The target is a bacterial putative pterin-4-alpha-carbinolamine dehydratase.

Target sequence: MAAKPLTPAQIAALPTDLPQWTVRQGKLHRELRFADFSAAFGFMARVALAAEALGHHPEWCNVWNRVTINLTTHDTGGLSDLDLALAQRIDALVS

Starting binder sequence: GEKYNPKIEDLSPDKFKLTATPVDSDEEIIVGINWREFLMLAAIYFRENGEEALYQELLRILA

Computed backbone of the complex, before any changes:
């Protein structure tokens, strides 16, 4: 039930598994742009539902039509399966 | 100021108000909302945009 740290193999696979994300300062990082604020907020609202379902929340901010997201798991001191799962949920919501 | 890290402060039915915090100030006025408050705003958004199922799910979470 606790978050599982990503293995070195899983971390090495991130560019392939999550091509829209980068690892920045040990966190999964993505910046998204939307047509306007309403679209950006709607996306954030849908991400919030996914975050509640996983019990895992992003570090994020919004400026007008832009959303900047950083994912990390403090309990593991880095990236965990919850970060991967949330990133995958986020990618599905954008597509 | 021109160089701010804007934060979500307030919402209205058709407009979003941003409160920017100067990056070089030694005092910041941050009017933020906590996670539960964000979920309440998300629920309003879903209802206003006809997303009834998502609205009901958020209500269940907030209950």

All structures and binding effects described here are computed predictions, not laboratory measurements.

## Trial 1: Phe46 to Tyr

Binder Phe46, in the first helix, rests against target Ala45, Arg46 and Leu49. What happens when it becomes Tyr?

Result: Predicted affinity is much lower, and the starting design remains the current lead. The variant cannot be placed reliably on the target. The added hydroxyl may be hard to bury against this largely nonpolar patch.

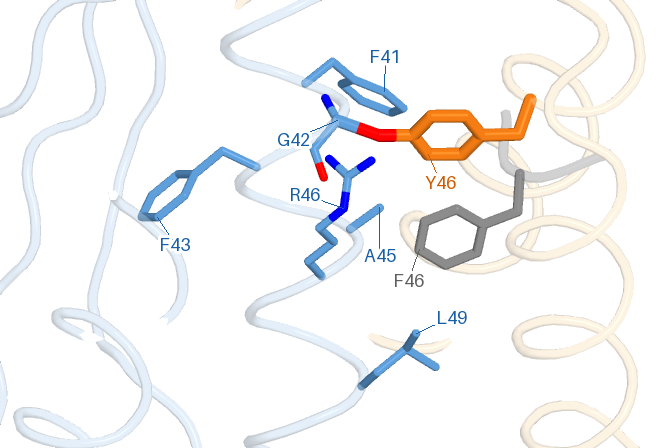
Phe46 to Tyr, with the old side chain gray, the new one orange, and target residues, including Ala45, Arg46 and Leu49, blue. In every panel, a dashed line is a polar contact in that particular model; a bond that most other predictions lack is treated as absent in the text.

## Trial 2: Leu11 to Glu, Phe38 to Val

Binder Leu11 has no consistent target contact, while Phe38, in the first helix, sits among target Phe41, Met44, Ala48 and Trp60. How do Glu11 and Val38 fare together?

Result: The pair is predicted to impair binding severely, and no dependable complex emerges. Val may leave the hydrophobic patch underfilled, but the two edits cannot be separated.

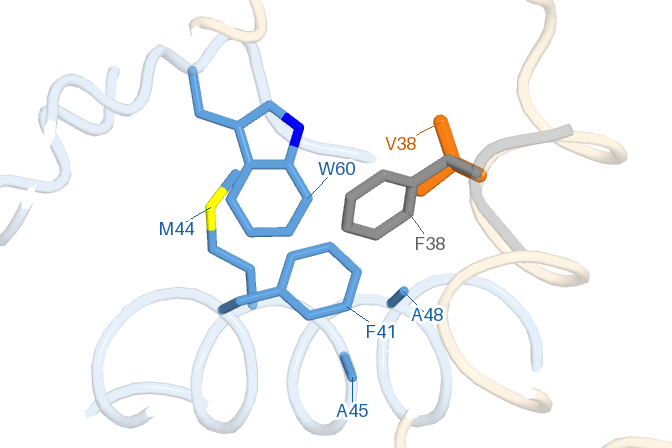
Phe38 to Val, beside target Phe41, Met44, Ala48 and Trp60.

## Trial 3: Pro6 to Tyr

Pro6, in the binder's first strand, only grazes target Asn62 and Val63. What does Tyr do here?

Result: Predicted affinity increases, and this variant becomes the current lead. Tyr6 lies against target Phe37 and forms a backbone hydrogen bond with target Trp64, which binder Asn5 and Lys7 now touch. Binder Asp10 gains a hydrogen bond to the backbone of target Trp60. Unlike Pro, Tyr has a backbone NH, which probably helps the strands pair.

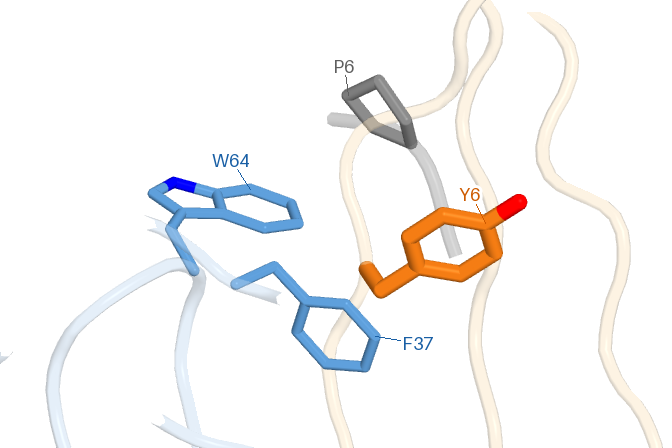
Pro6 to Tyr near target Phe37 and Trp64, with the old binder overlaid on the new pose.

## Trial 4: Phe38 to Asp

Binder Phe38 contacts target Phe41, Met44, Ala48 and Trp60. What follows if Asp takes its place?

Result: The predicted effect is strongly negative, with no reliable binding arrangement. Replacing a large ring with a small charged group probably costs both packing and hydration.

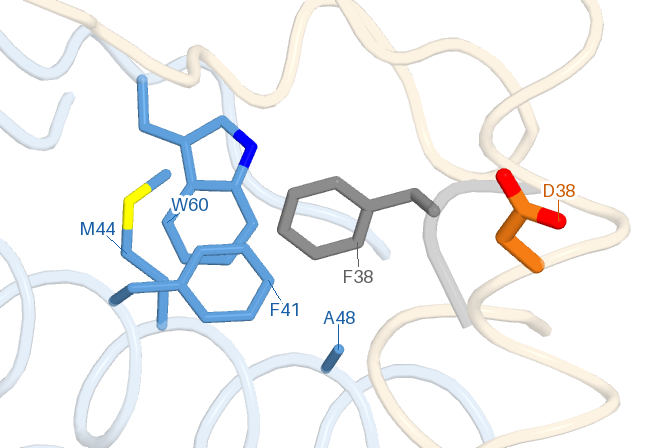
Phe38 to Asp, overlaid on the earlier pose, with target Phe41, Met44, Ala48 and Trp60.

## Trial 5: Leu58 to Phe

Leu58, in the binder's second helix, meets target Leu49. How does Phe compare?

Result: Predicted affinity decreases. Phe58 still touches target Leu49, but binder Phe46 and Leu54 no longer do, and binder Lys7 leaves target Trp64. The ring may crowd its neighbours away from Leu49.

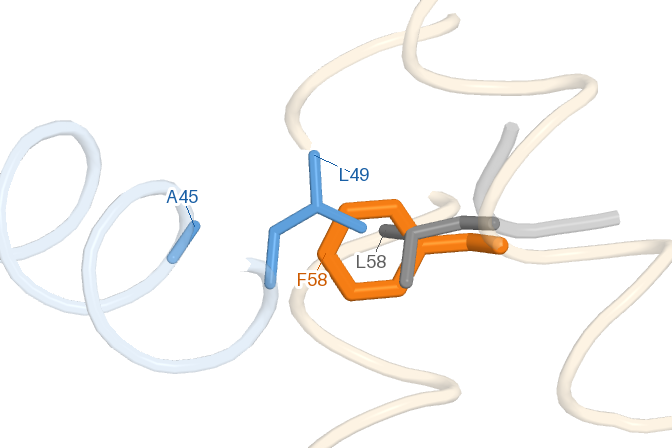
Leu58 to Phe, near target Ala45 and Leu49.

## Trial 6: Leu54 to Ile

Binder Leu54, in the same helix, lies against target Arg46 and Leu49. Does changing it to its isomer Ile matter?

Result: The edit is predicted to impair binding greatly, and the binder's placement becomes uncertain. Ile branches closer to the backbone, which may fit both the helix and this surface poorly.

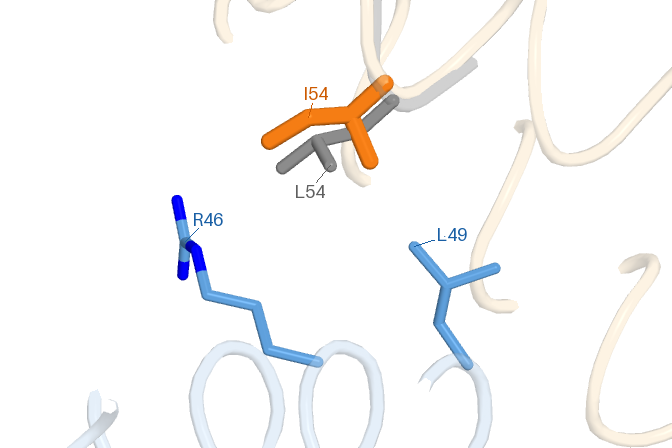
Leu54 to Ile, beside target Arg46 and Leu49.

## Trial 7: Asp10 to Gln

Asp10, in the binder's first strand, touches target Glu59 and Trp60 and hydrogen bonds to the latter's backbone. What does Gln change?

Result: Predicted affinity is much higher, so Gln10 joins the current lead. It still touches target Trp60 and bonds to its backbone, although their backbone-to-backbone bond and the Glu59 contact disappear. Binder Lys7 also leaves target Trp64. Removing a negative charge beside Glu59 plausibly relieves repulsion.

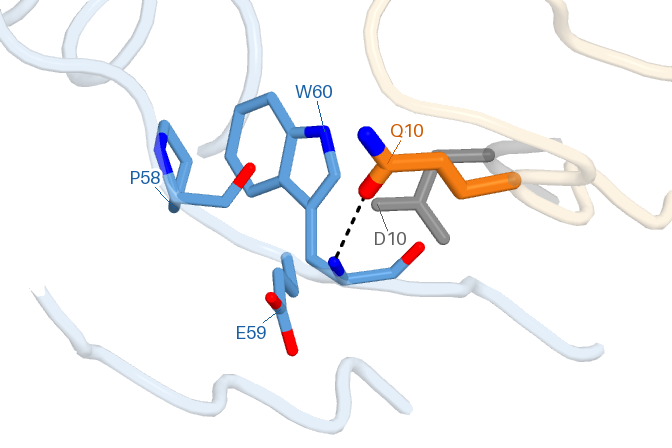
Asp10 to Gln, with target Pro58, Glu59 and Trp60.

## Trial 8: Leu39 to His, Glu57 to Tyr

On the binder's helices, Leu39 contacts target Glu52, and Glu57 contacts target Leu49. What comes of combining His39 and Tyr57?

Result: Predicted affinity decreases sharply. Tyr57 keeps the Leu49 contact, but His39 only brushes target Ala48 and Glu52. Binder Trp35 loses target Glu52 and binder Leu54 loses target Arg46, though binder Ile8 and Phe16 gain contacts. Disruption around Glu52 may be responsible, but neither edit is isolated.

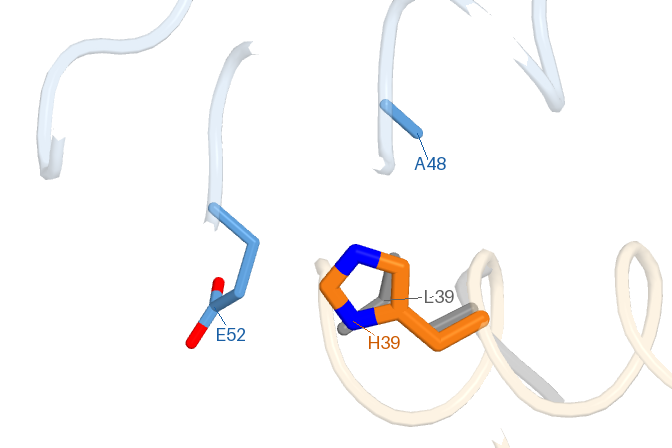
Leu39 to His, near target Ala48 and Glu52.

## Trial 9: Phe16 to Tyr

Phe16, in the binder's second strand, scarcely reaches target Trp60. What difference does the hydroxyl of Tyr make?

Result: The predicted effect is positive, and Tyr16 is carried forward. It rests against target Trp60 and hydrogen bonds to it, which likely explains the gain. Binder Ile8 also picks up contact with target Asn62, and binder Gln10 bonds to the backbone of target Pro58.

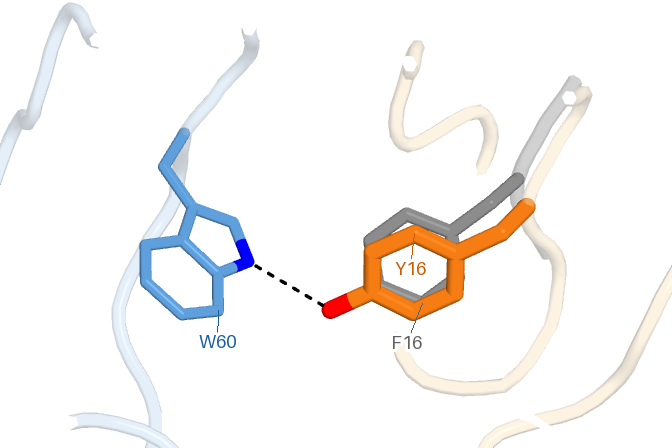
Phe16 to Tyr, beside target Trp60.

## Trial 10: Leu39 to Ala

In the current lead, Leu39 touches target Ala48 and Glu52. How does Ala fare there?

Result: Predicted affinity is far lower. Ala39 makes no lasting contact and is probably too short to reach the target helix. Among other shifts, binder Tyr45 loses its hydrogen bond to the backbone of target Ser38.

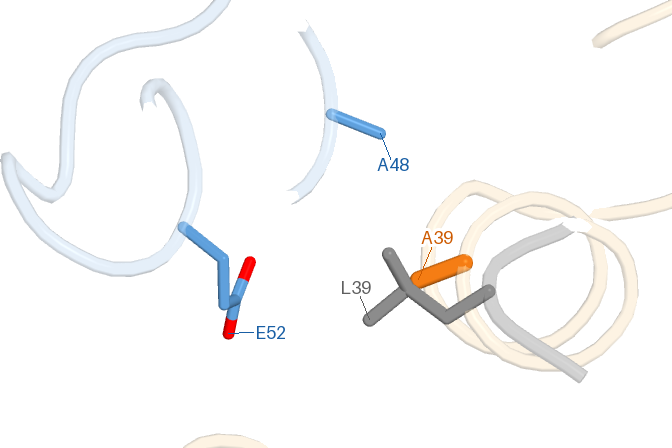
Leu39 to Ala, with target Ala48 and Glu52.

## Trial 11: Trp35 to Ile

Trp35, in the binder's first helix, contacts target Ala48 and His57 and hydrogen bonds to target Glu52. What if it becomes Ile?

Result: The edit has a large negative predicted effect. Ile35 merely skims Glu52. It lacks the broad ring and NH donor of Trp, which probably accounts for the loss.

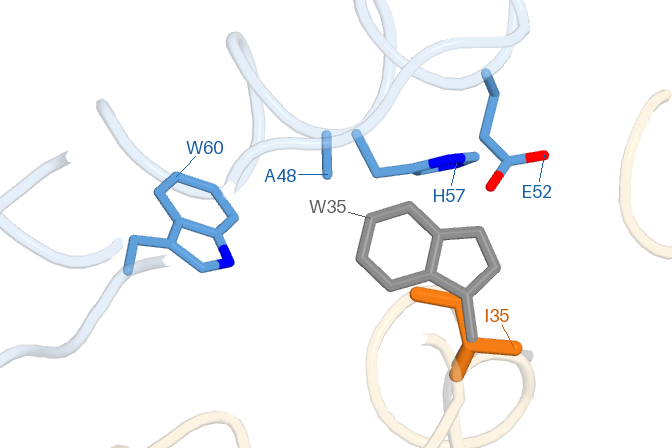
Trp35 to Ile, among target Ala48, Glu52, His57 and Trp60.

## Trial 12: Tyr6 to Leu

Binder Tyr6 touches target Phe37 and pairs with the backbone of target Trp64. How does Leu compare?

Result: Leu is predicted to impair binding. Both interactions persist, while binder Ile8 loses packing against target Asn62 and binder Gln10 gains a backbone bond with target Trp60. An aromatic ring may simply cover Phe37 better.

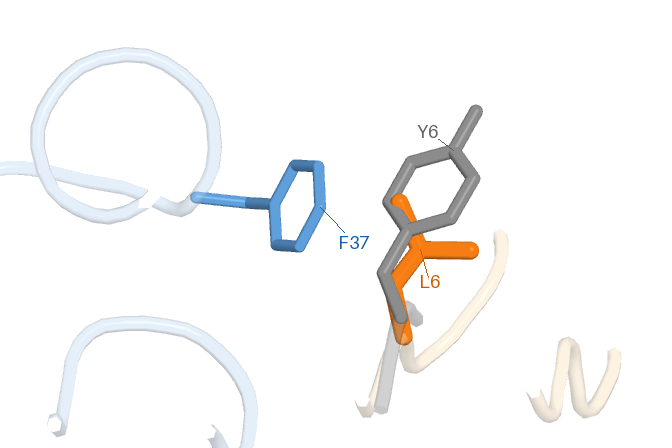
Tyr6 to Leu, beside target Phe37.

## Trial 13: Glu2 to Ser

Glu2, in a binder loop, hydrogen bonds to the backbone of target Phe37. What happens with Ser?

Result: Predicted affinity is about the same, and the current lead keeps Glu2. Ser2 has no regular target contact, suggesting that the bond contributes little.

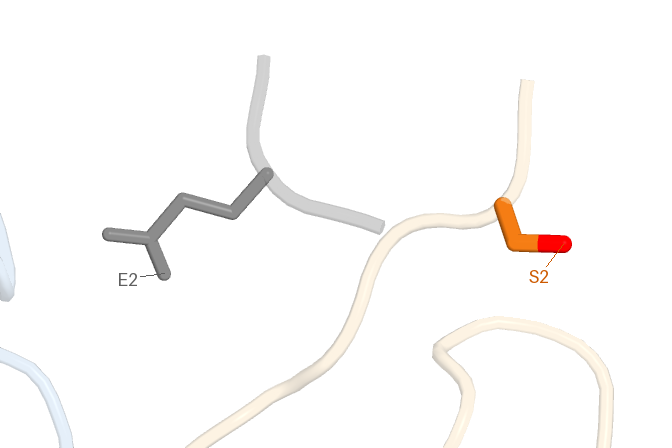
Glu2 to Ser, with the old binder overlaid on the new pose and no target residue close enough to draw.

## Trial 14: Ile8 to His, Phe46 to Trp

Ile8, in the binder's first strand, touches target Phe37, Phe41 and Asn62, pairing backbones with the last. Binder Phe46 meets target Ala45 and Arg46. What do His8 and Trp46 do together?

Result: Predicted affinity decreases steeply, leaving no trustworthy model of the complex. Polarity at position 8, bulk at position 46, or both could be responsible.

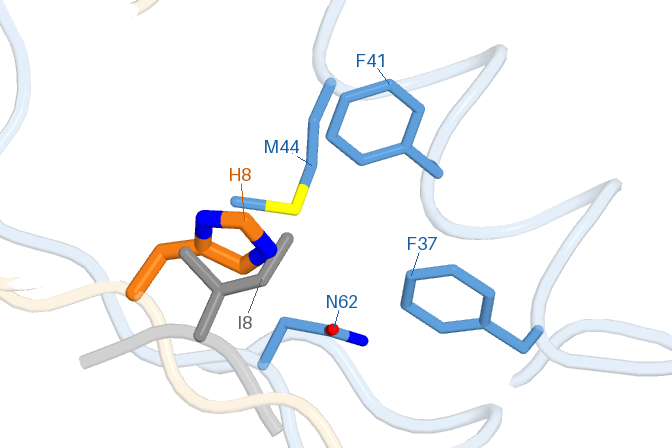
Ile8 to His, near target Phe37, Phe41, Met44 and Asn62.

## Trial 15: Ala42 to Ser

Ala42, in the binder's first helix, sits against target Ala45. Does Ser make a difference?

Result: The predicted effect is roughly neutral, and the current lead is unchanged. Ser42 retains the contact, probably because it is also small.

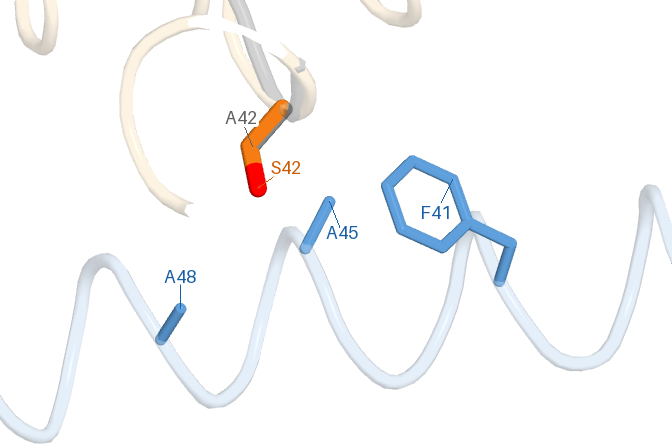
Ala42 to Ser, with target Phe41, Ala45 and Ala48.

## Trial 16: Ile8 to Asn

Binder Ile8 lies against target Phe37, Phe41 and Asn62. What follows when it becomes Asn?

Result: The edit is predicted to impair binding heavily. Asn8 keeps the backbone pairing and adds a hydrogen bond to Asn62, but loses both Phe contacts. Binder Phe38 also leaves target Ala48. The new bond apparently cannot repay the lost hydrophobic packing.

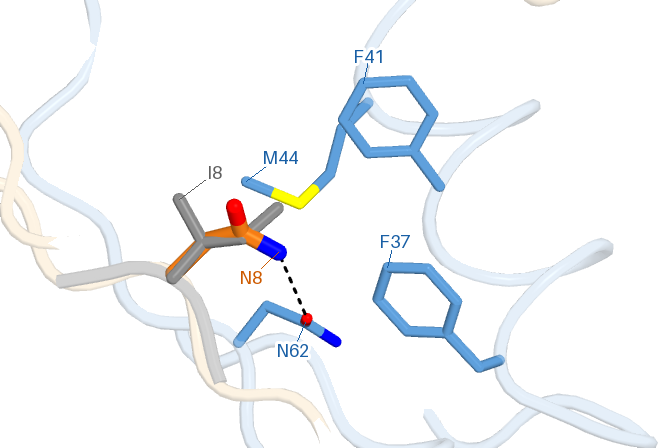
Ile8 to Asn, among target Phe37, Phe41, Met44 and Asn62.

## Trial 17: Asn5 to Arg, Ile8 to Trp

Binder Asn5 touches target Trp64, and binder Ile8 touches target Phe37, Phe41 and Asn62. How do Arg5 and Trp8 fare?

Result: Predicted affinity is much lower. Arg5 loses Trp64, while Trp8 keeps the partners of Ile8. The lost contact or strain from the larger ring could explain this, but the contacts do not settle which.

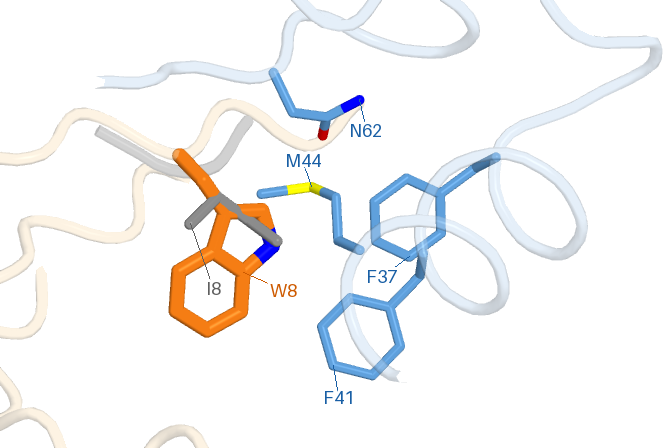
Ile8 to Trp, beside target Phe37, Phe41, Met44 and Asn62.

## Trial 18: Gly32 to Tyr, Ala42 to Ser

Gly32, in the binder's third strand, has no consistent target contact, while binder Ala42 meets target Ala45. What comes of pairing Tyr32 with Ser42?

Result: The pair is predicted to improve binding, and both edits enter the current lead. Ser42 still touches Ala45. Since it was neutral alone, Tyr32 probably supplies the gain, alone or in concert with it. Tyr32 does not steadily touch the target, so the contacts offer no explanation.

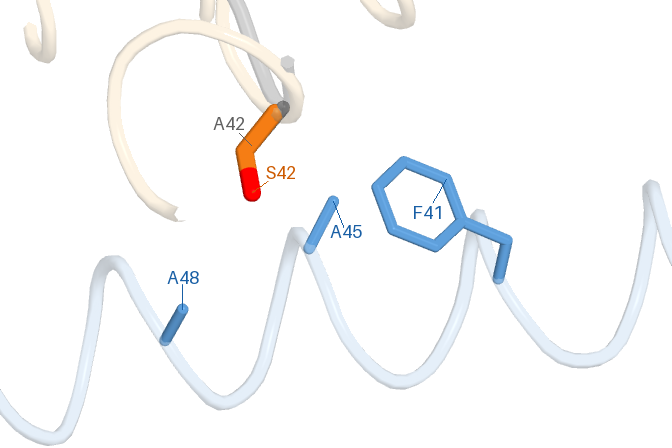
Ala42 to Ser, near target Phe41, Ala45 and Ala48.

## Trial 19: Asn5 to Thr, Leu58 to Ala

Binder Asn5 contacts target Trp64, and binder Leu58 contacts target Leu49. What do Thr5 and Ala58 change?

Result: Predicted affinity is essentially unchanged, and neither edit is kept. Thr5 holds its contact, while Ala58 hardly reaches Leu49. Binder Phe46 now touches target Leu49 and binder Trp35 touches target Trp60, perhaps compensating.

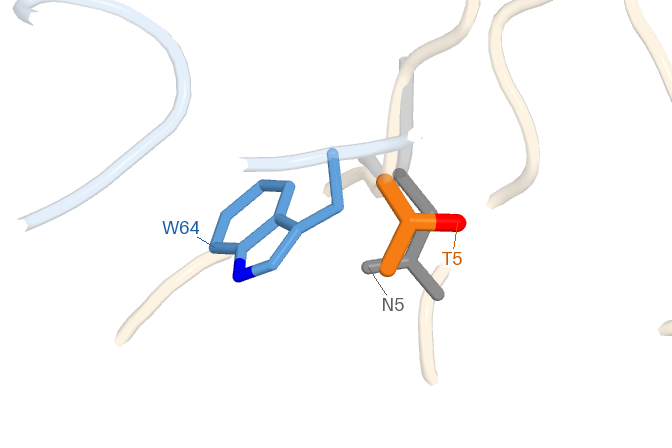
Asn5 to Thr, beside target Trp64.

## The best design

The design from trial 18 ranks highest, with far higher predicted affinity than the start. It carries Pro6 to Tyr, Asp10 to Gln, Phe16 to Tyr, Gly32 to Tyr and Ala42 to Ser, and its interface is modelled with confidence.

Final binder sequence: GEKYNYKIEQLSPDKYKLTATPVDSDEEIIVYINWREFLMLSAIYFRENGEEALYQELLRILA

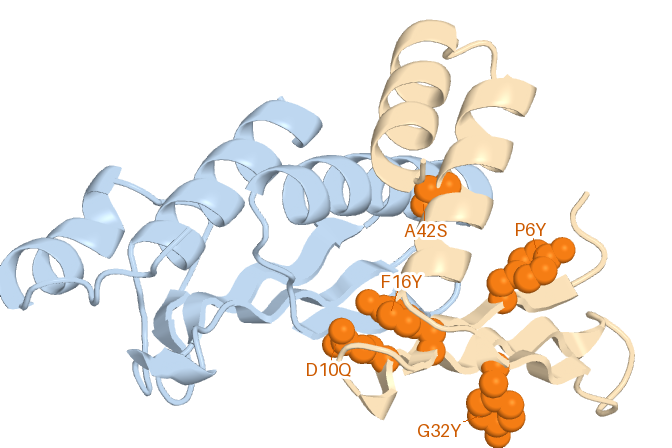
The final complex, with the target pale blue, the binder pale orange, and side chains that differ from the start as orange spheres.

## What this target wants

Along the target's strand, the predictions favor backbone pairing, supported by aromatic binder Tyr6 against target Phe37 and hydrophobic binder Ile8 against target Phe37, Phe41 and Met44. Around target Trp60, they favor uncharged hydrogen bonding partners, binder Gln10 and Tyr16.

Against the target's helix, they favor keeping binder Trp35, which bonds to target Glu52, and the hydrophobic binder residues Phe38, Leu39, Phe46 and Leu54. Binder position 42 accepts Ala or Ser, and Tyr32 appears helpful for reasons unknown.

In the binder, the predictions argue against Pro at 6, Asp at 10, small polar side chains at 8 or 38, smaller ones at 35 or 39, and Phe at 58. Even Phe46 to Tyr and Leu54 to Ile carry large predicted costs, so chemical similarity is no guarantee of fit near target Arg46 and Leu49.